# A nanobody against a LexA family protein, side chain by side chain

The surface this nanobody covers is built from strands and the loops between them, with greasy side chains lying close to both positive and negative charges. It belongs to a LexA family protein from Bacillaceae.

Target: MGYEIVGPETVSGREVFGLLVKEDSMVGDGIYNGDTVIVVKQREISSSDIAVVAINEDEATLKRVKCEGEICMLMPSNPSLQPSLVPIKDVFIIGKVIQSRRYFE

Starting nanobody: EVQLVESGGGLVQPGGSLRLSCAASGRTFRRLNVGWFRQAPGKGRELVASIIVLFNIPYYPDSVEGRFTISRDNAKRMVYLQMNSLRAEDTAVYYCAADLLTIESSDYQYWGQGTQVTVSS

This is the structural model for those sequences.
């Protein structure tokens, strides 16, 4: 997944940023390569949220996350991809997606 | 374990500049989400800059837009806050803070001792 600074709208009192999507992990939710997602930096993520996550030293990716005990399931929304099981200590949450934007020009 | 030590505060005239430094110790520096906060007397603590980890995207609130610049040197384990065009309302204690971004930790769980910045004629 590739990233760049995109002048995101400031949401009152929250750290917000835009990321250019360079992956297909969430195409089932209508987020495609080339879209921009608006992300709020926060750690609290429900299982329905689309999160920006990293596993250890890997690049960040978009996934839904559900954790029980010491294990988290990272769930893509793409029929060609499978969920991952990852120890909770190896999961890093950058934030949650609150908006996606697609530009046709 | 992470320790943060700020330096570079001081007395400066309006319109002047200061550069604050934050030295970080610990094996996880590259994964630390670092921010600068300030607290003026009688006011709450306010985020004035942060660098989003992994992406190195800076964030600034409107109050310091265009005047403050945050930067990070991974090799030296340093984060800097360049403050230009300083105003009296920038007078505060400035804190460096770090967030591990793990599911089990709190927001900005490590803090430095603070460094005083005073903008006065």
């Amino acid at each position: 997944m590739g990233y760049e600074i995109v002048g995101p709208e400031t949401v009152s009192g929250r750290e917000v940023f835009g990321l250019l999507v360079k992956e297909d992990s969430m195409v089932g939710d209508g987020i495609y390569n080339g879209d921009t997602v608006i992300v709020v930096k926060q750690r609290e993520i429900s299982s329905s949220d689309i999160a920006v996550v990293a596993i250890n030293e890997d690049e960040a990716t978009l996934k839904r996350v559900k954790c029980e005990g010491e294990i988290c399931m990272l769930m893509p929304s793409n029929p060609s991809l499978q969920p991952s099981l990852v120890p909770i200590k190896d999961v890093f949450i950058i934030g949650k997606v609150i908006q996606s934007r697609r530009y046709f020009e | 374990e992470v320790q943060l030590v700020e330096s570079g505060g001081g007395l400066v005239q309006p319109g002047g500049s200061l550069r604050l430094s934050c030295a970080a110790s610990g094996r996880t520096f590259r994964r630390l989400n670092v921010g600068w906060f300030r607290q003026a007397p009688g006011k709450g603590r306010e985020l004035v800059a942060s660098i989003i980890v992994l992406f190195n995207i800076p964030y600034y609130p409107d109050s310091v837009e265009g005047r403050f610049t945050i930067s990070r040197d991974n090799a030296k384990r340093m984060v800097y806050l360049q403050m230009n065009s300083l105003r009296a309302e920038d007078t505060a204690v400035y804190y460096c803070a770090a967030d591990l971004l793990t599911i089990e930790s709190s927001d900005y769980q490590y803090w430095g001792q603070g460094t005083q910045v005073t903008v006065s004629s």

Numbering runs sequentially along each chain rather than following an antibody scheme. Every structure here is modelled, and every verdict on binding is a prediction from those models, not a measurement.

At the start, the binder's CDR1 loop meets the target's Glu57 and Phe92, CDR2 covers Glu15 and Phe17, and CDR3 runs past Lys41, Arg43 and Ile93. Each mutant is made from, and compared with, the best design so far, which I call the template.

## CDR3 and the edge of CDR1

For the L100D and I103P mutant, we'd expect stronger binding than the starting design's. The binder's Pro103 keeps isoleucine's contacts with the target's Ile88, Val91 and Ile93, and adds Cys67. Position 100, which only grazed the target's Phe92, now also brings a negative charge near its Arg43. Either change could be responsible, and both enter the template.

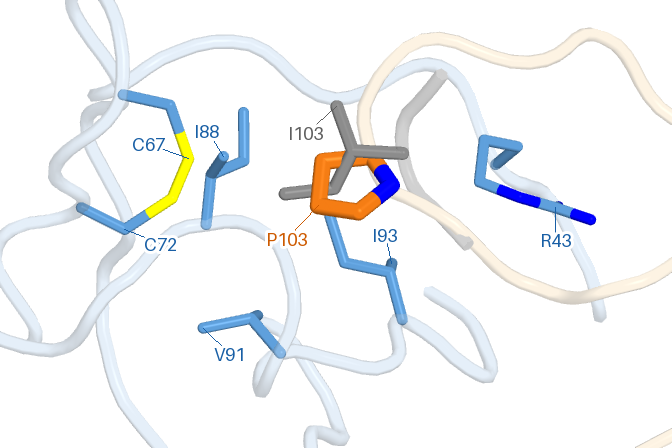
I103P near the target's Cys67, Ile88, Val91 and Ile93, with the old side chain gray, the new one orange and target residues blue. Dashes in these pictures mark polar contacts in a single prediction; a bond that most other predictions lack is treated as absent in the text.

I'd call R30L a heavy loser for predicted binding. The binder's Arg30 has no stable contact in the template, yet with leucine the model cannot place the nanobody reliably. The contacts don't explain this.

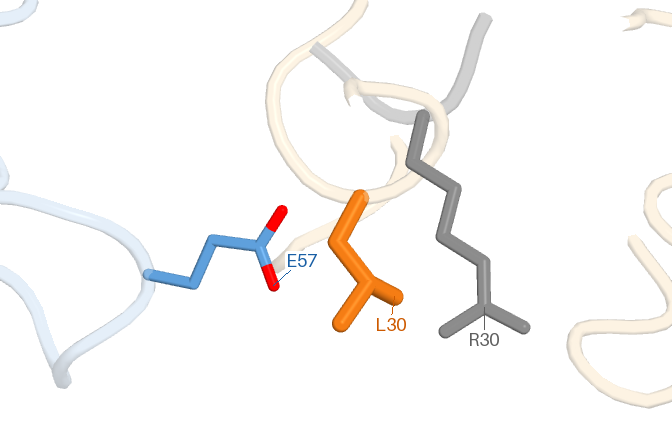
R30L beside the target's Glu57.

The S105G change is predicted to help binding. The binder's Ser105 hydrogen-bonds to the target's Arg43; glycine does so through its backbone, and the binder's Asp100 gains a salt bridge to the same arginine. Glycine's flexibility may let the loop settle around that charge. Gly105 joins the template.

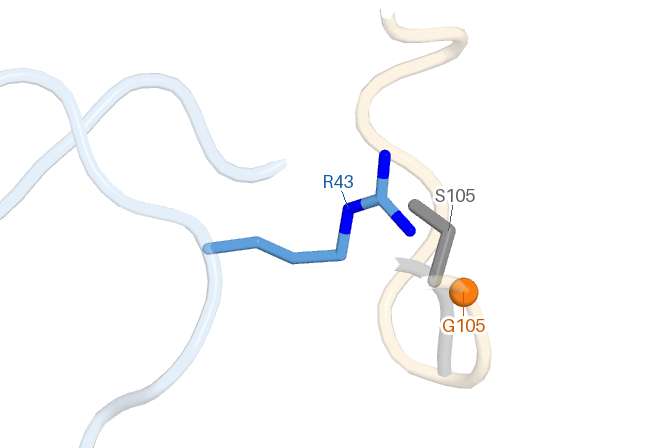
S105G beside the target's Arg43.

## Around the target's Lys41 and Arg43

Probably, S50G, N56F and D107W together leave the binder holding the target far less tightly. No dependable pose emerges. In the template, the binder's Ser50 hydrogen-bonds to the target's Glu15, and Asp107 pairs with the target's Lys41 and bonds to its Arg43 backbone. Losing the hydroxyl or the charge could be costly, while Asn56 has no steady contact to lose.

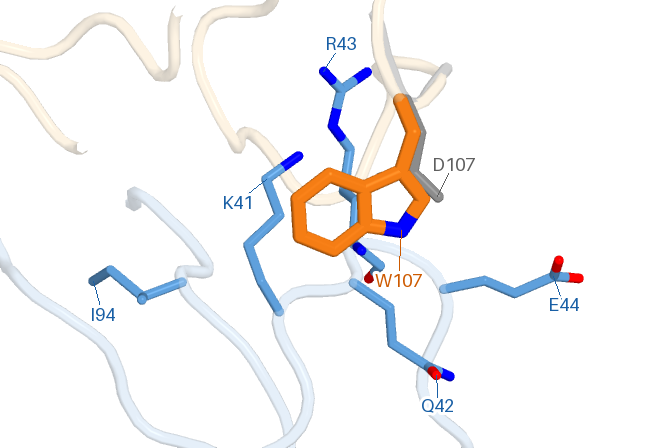
D107W laid onto the template's pose, near the target's Lys41, Gln42 and Arg43.

Combining P58L, G105K and D107N likely makes a much looser binder than the template, and its placement is uncertain. The binder's Pro58 has no lasting contact. The other changes add a positive charge and remove a negative one beside the target's Lys41 and Arg43, which plausibly sets up repulsion.

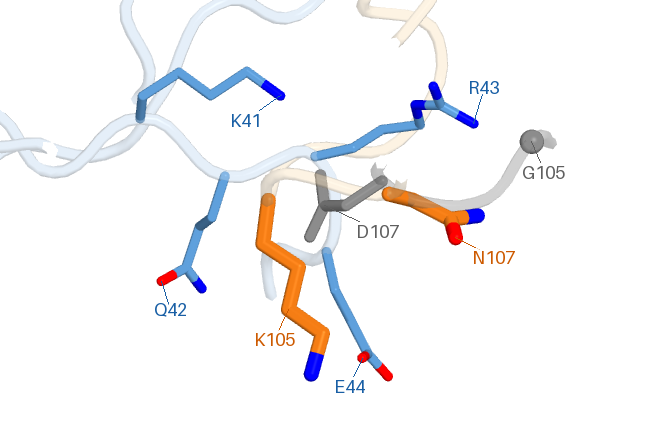
D107N and G105K laid onto the template's pose, near the target's Lys41 and Arg43.

## The strand carrying the target's Phe92

For the L101N mutant, we'd expect far weaker binding than the template's. Like leucine, the binder's Asn101 rests against the target's Phe92 and forms a backbone-to-backbone hydrogen bond with Ile93, though the binder's Pro103 loses the target's Cys67. Since position 101 keeps its partners, I infer that a polar amide suits the aromatic ring less well than leucine does.

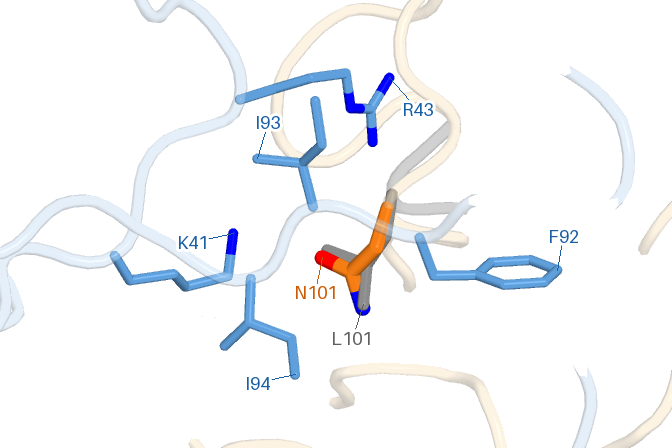
L101N beside the target's Phe92 and Ile93.

I'd call P58T, T102S and S106K together a big winner for predicted binding. The binder's position 58 still makes no steady contact, while 102 and 106 trade backbone hydrogen bonds to the target's Arg43 for glancing touches.

The gains appear elsewhere as the pose shifts. The binder's Arg31 leaves the target's Asn56–Asp58 loop and bonds to the Lys89 backbone, and the binder's Asn33 and Ser50 gain hydrogen bonds to the target's Lys41. This reseating may be the benefit, but no single change can take credit. All three are carried forward.

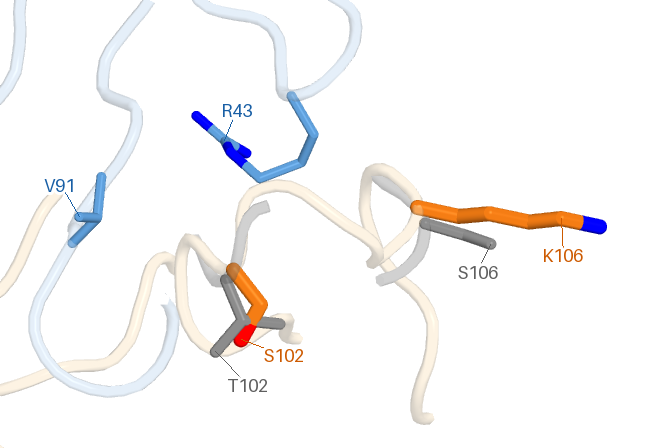
T102S and S106K near the target's Arg43 and Val91.

The R31K, Y59F and Y108I changes are predicted to hurt binding badly, and the model settles on no clear pose. The binder's Arg31 bonds to the target's Lys89 and Val91 backbones and leans on Phe92; lysine keeps the charge but lacks arginine's flat, branched tip. Both binder tyrosines touch the target's Glu15, and replacing Tyr108 removes a hydrogen bond to it.

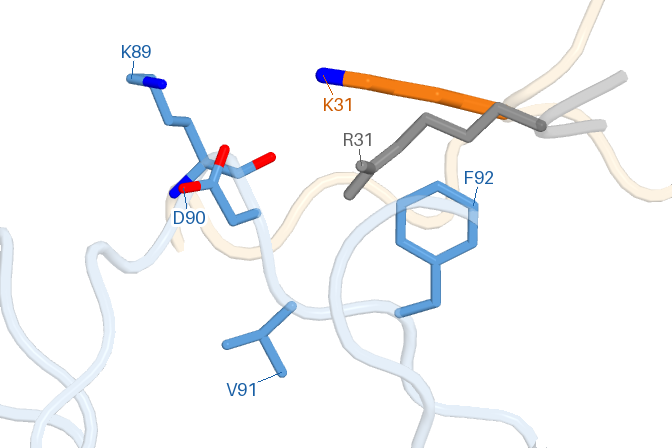
R31K laid onto the template's pose, near the target's Lys89, Val91 and Phe92.

Probably, D99E with P103R leaves the nanobody binding far less tightly. Its position on the target becomes unclear. Glutamate lengthens the binder's Asp99, perhaps upsetting its salt bridge with the target's Arg43. Arginine puts a long, charged chain where proline nestles among the target's hydrophobic Cys67, Ile88, Val91 and Ile93.

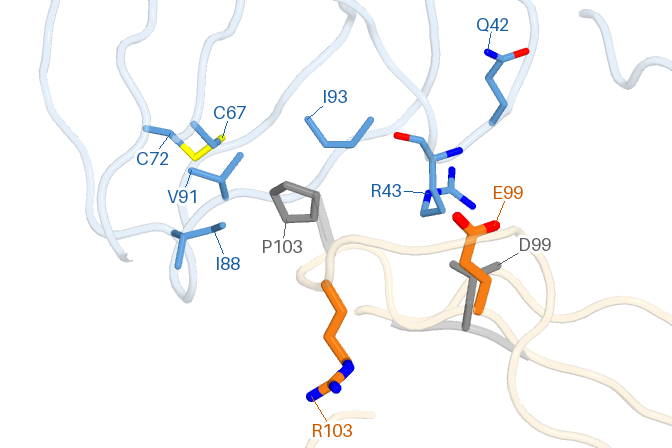
P103R and D99E laid onto the template's pose, near the target's Arg43, Ile88, Val91 and Ile93.

R31E with N33S likely makes a much looser binder than the template. The binder's Glu31 still touches the target's Phe92, but loses arginine's bonds to the target backbone and sits near the like-charged Glu57. Ser33 only brushes the target's Lys41, where asparagine made a hydrogen bond. New salt bridges from the binder's Asp99 and Asp100 apparently don't compensate.

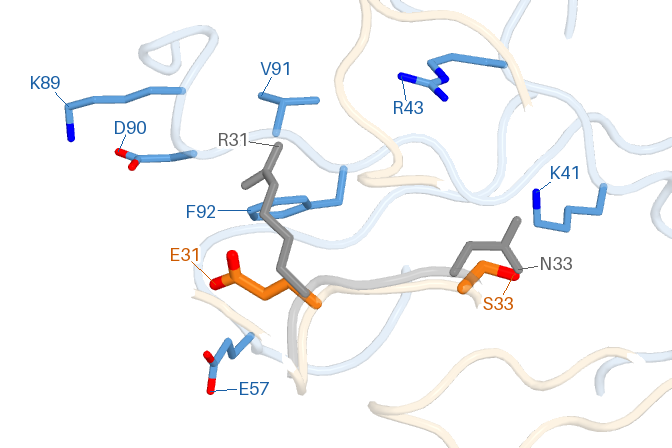
R31E and N33S among the target's Lys41, Glu57, Lys89, Val91 and Phe92.

For the L101F and Y108R mutant, we'd expect much weaker binding than the template's, with no trustworthy pose. Phenylalanine may be too bulky where the binder's Leu101 fits against the target's Arg43 and Phe92. Arginine could in principle pair with the target's Glu15, but it gives up the ring that Tyr108 rests there.

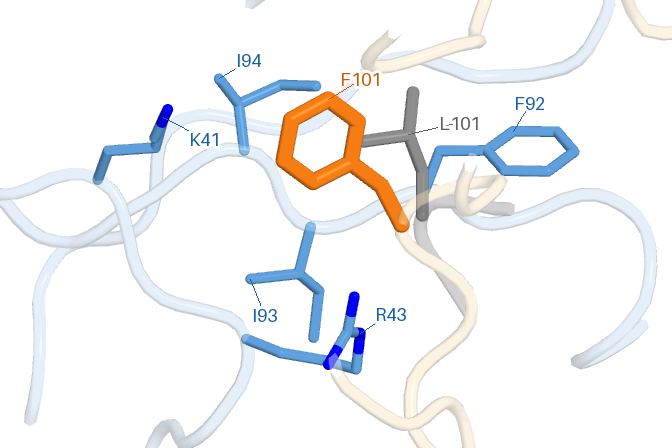
L101F near the target's Arg43, Phe92 and Ile93.

## The patch around the target's Ile88 and Val91

I'd call R31H, P103R and K106L together a heavy loser for predicted binding. The model finds no convincing placement. Histidine probably lacks Arg31's reach to the target backbone, and arginine at 103 again brings charge to a greasy patch. The binder's Lys106 has just a faint contact with the target's Arg43 to lose.

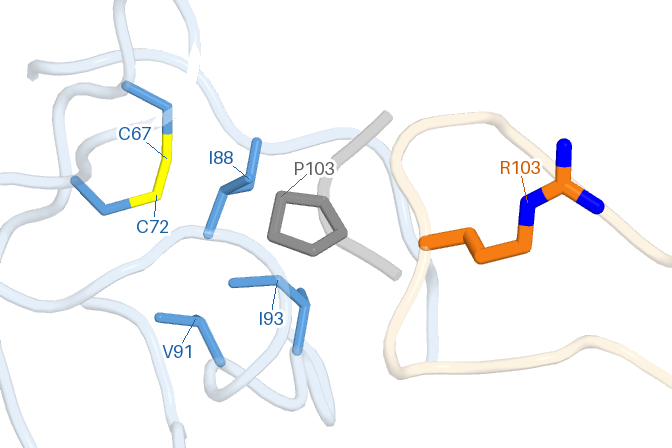
P103R laid onto the template's pose, near the target's Cys67, Ile88, Val91 and Ile93.

The R31S, P103Q and G105R changes are predicted to hurt binding severely, again leaving the pose unresolved. Serine is much shorter than the binder's Arg31, glutamine is polar where proline meets hydrophobic side chains, and Arg105 would lie near the target's own Arg43. Any of these could be to blame.

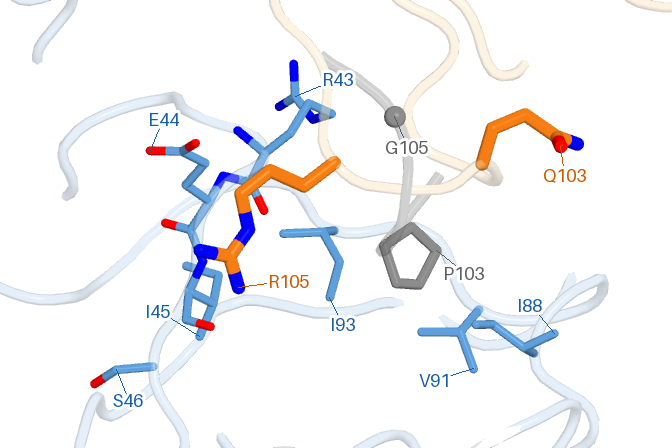
P103Q and G105R laid onto the template's pose, near the target's Arg43, Ile88, Val91 and Ile93.

## CDR2 and the neighbouring loops

Probably, F55G leaves the binder gripping the target less tightly. The binder's Phe55 lies against the target's Ala54, Glu59, Ala60 and Ile94, and glycine keeps none of those contacts. As this is the only change, the ring's coverage of a largely nonpolar spot seems to be worth having.

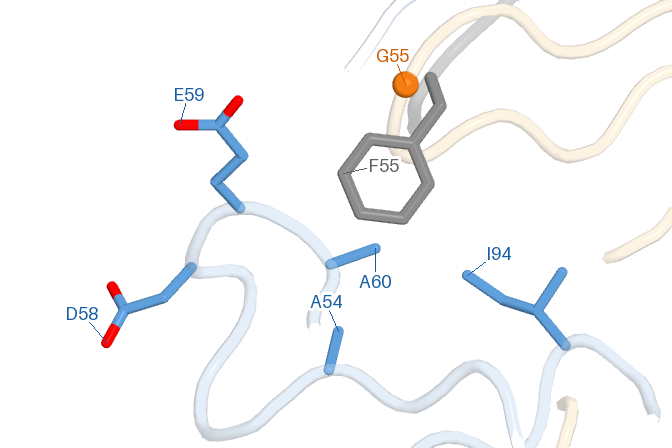
F55G near the target's Ala54, Glu59, Ala60 and Ile94.

Y59L with D99N likely makes a far looser binder than the template. The binder's Leu59 keeps tyrosine's contact with the target's Glu15 and adds Pro8, Phe17 and Lys41. But neutral Asn99 loses hold of the target's Arg43, and the binder's Asp107 loses its salt bridge there too. The lost charge pairing may outweigh the wider packing.

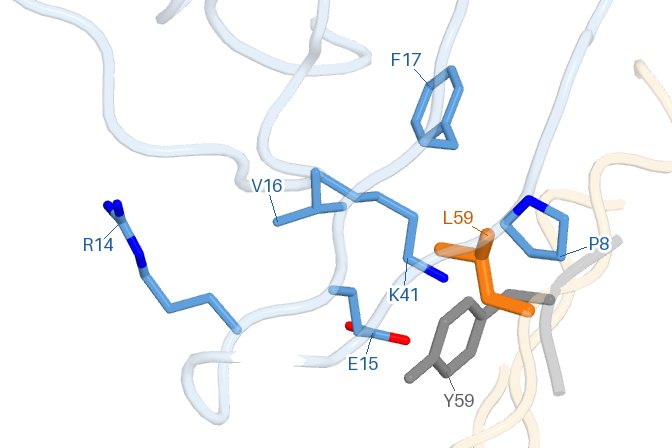
Y59L among the target's Pro8, Glu15, Phe17 and Lys41.

For the R31S, E104D and G105A mutant, we'd expect far weaker binding than the template's. The binder's Ser31 still touches the target's Phe92 but makes none of arginine's bonds to the target backbone. Shortening the binder's Glu104 loses the target's Ile88. Ala105 sits closer against the target's Arg43 than glycine does, seemingly too small a gain.

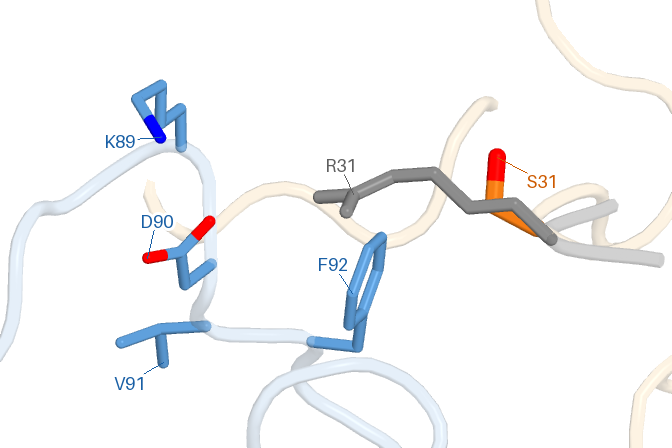
R31S near the target's Lys89, Val91 and Phe92.

I'd call S50L with D107R a big loser for predicted binding, and the pose is left in doubt. Leucine cannot make the hydrogen bonds that the binder's Ser50 offers the target's Glu15 and Lys41. Reversing the charge at 107 would turn a salt bridge with the target's Arg43 into likely repulsion.

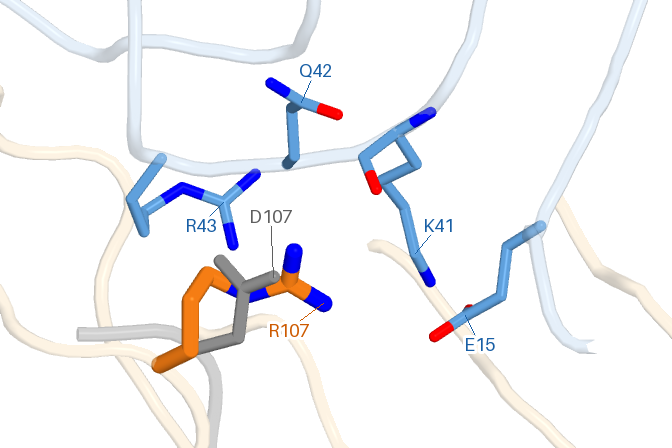
D107R laid onto the template's pose, near the target's Lys41, Gln42 and Arg43.

The L54F, Y59D and L101I changes are predicted to hurt binding greatly, with no reliable placement. Phenylalanine adds bulk where the binder's Leu54 meets the target's Glu57 and Phe92, and Asp59 would put acid beside the target's Glu15. Isoleucine branches nearer the backbone than Leu101, possibly disturbing the bond to the target's Ile93.

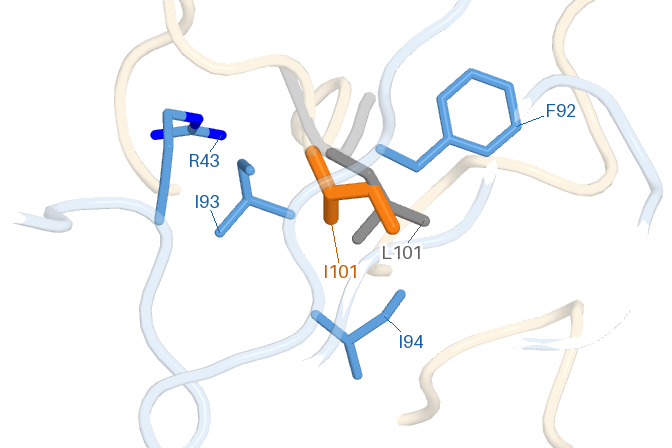
L101I laid onto the template's pose, near the target's Arg43, Phe92 and Ile93.

## What this target wants

The best design carries P58T, L100D, T102S, I103P, S105G and S106K. It is predicted to bind far more strongly than the starting nanobody, and its modelled interface is a confident one.

Final nanobody: EVQLVESGGGLVQPGGSLRLSCAASGRTFRRLNVGWFRQAPGKGRELVASIIVLFNITYYPDSVEGRFTISRDNAKRMVYLQMNSLRAEDTAVYYCAADDLSPEGKDYQYWGQGTQVTVSS

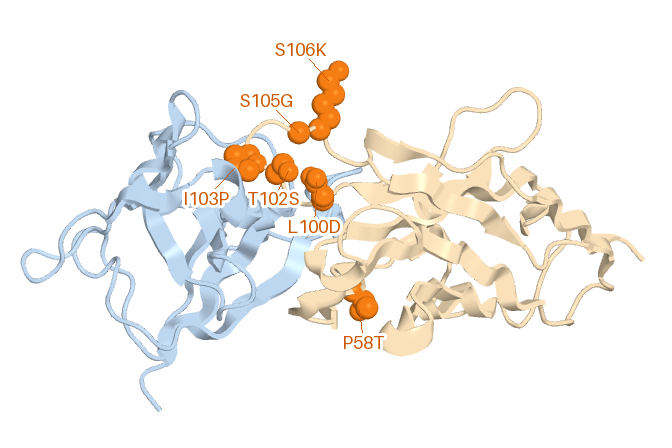
The whole final complex, with the target pale blue, the binder pale orange and side chains that differ from the start as orange spheres.

The predictions favor a binder with nonpolar side chains of the right shape: Leu101 against the target's Phe92, Pro103 in the patch around Ile88, and Phe55 over Ala60 and Ile94. Around the target's Lys41 and Arg43, they favor the binder's acidic Asp99 and Asp107, hydrogen bonds from Asn33 and Ser50, and a flexible Gly105.

They also favor keeping the binder's Arg31 for the target's Lys89 and Val91 backbones, and its Arg30, which in the final model pairs with the target's Glu57. The binder's Tyr59, Tyr108 and Ser50 cover the target's Glu15.

The things to avoid appear to be polar or charged side chains at the binder's 101 and 103, stripping the ring from 55, positive charge at 105 or 107, and acid facing the target's glutamates. The evidence is most direct for positions 30, 55 and 101, and for glycine at 105, which are each tested alone; the rest is inferred from changes made in combination.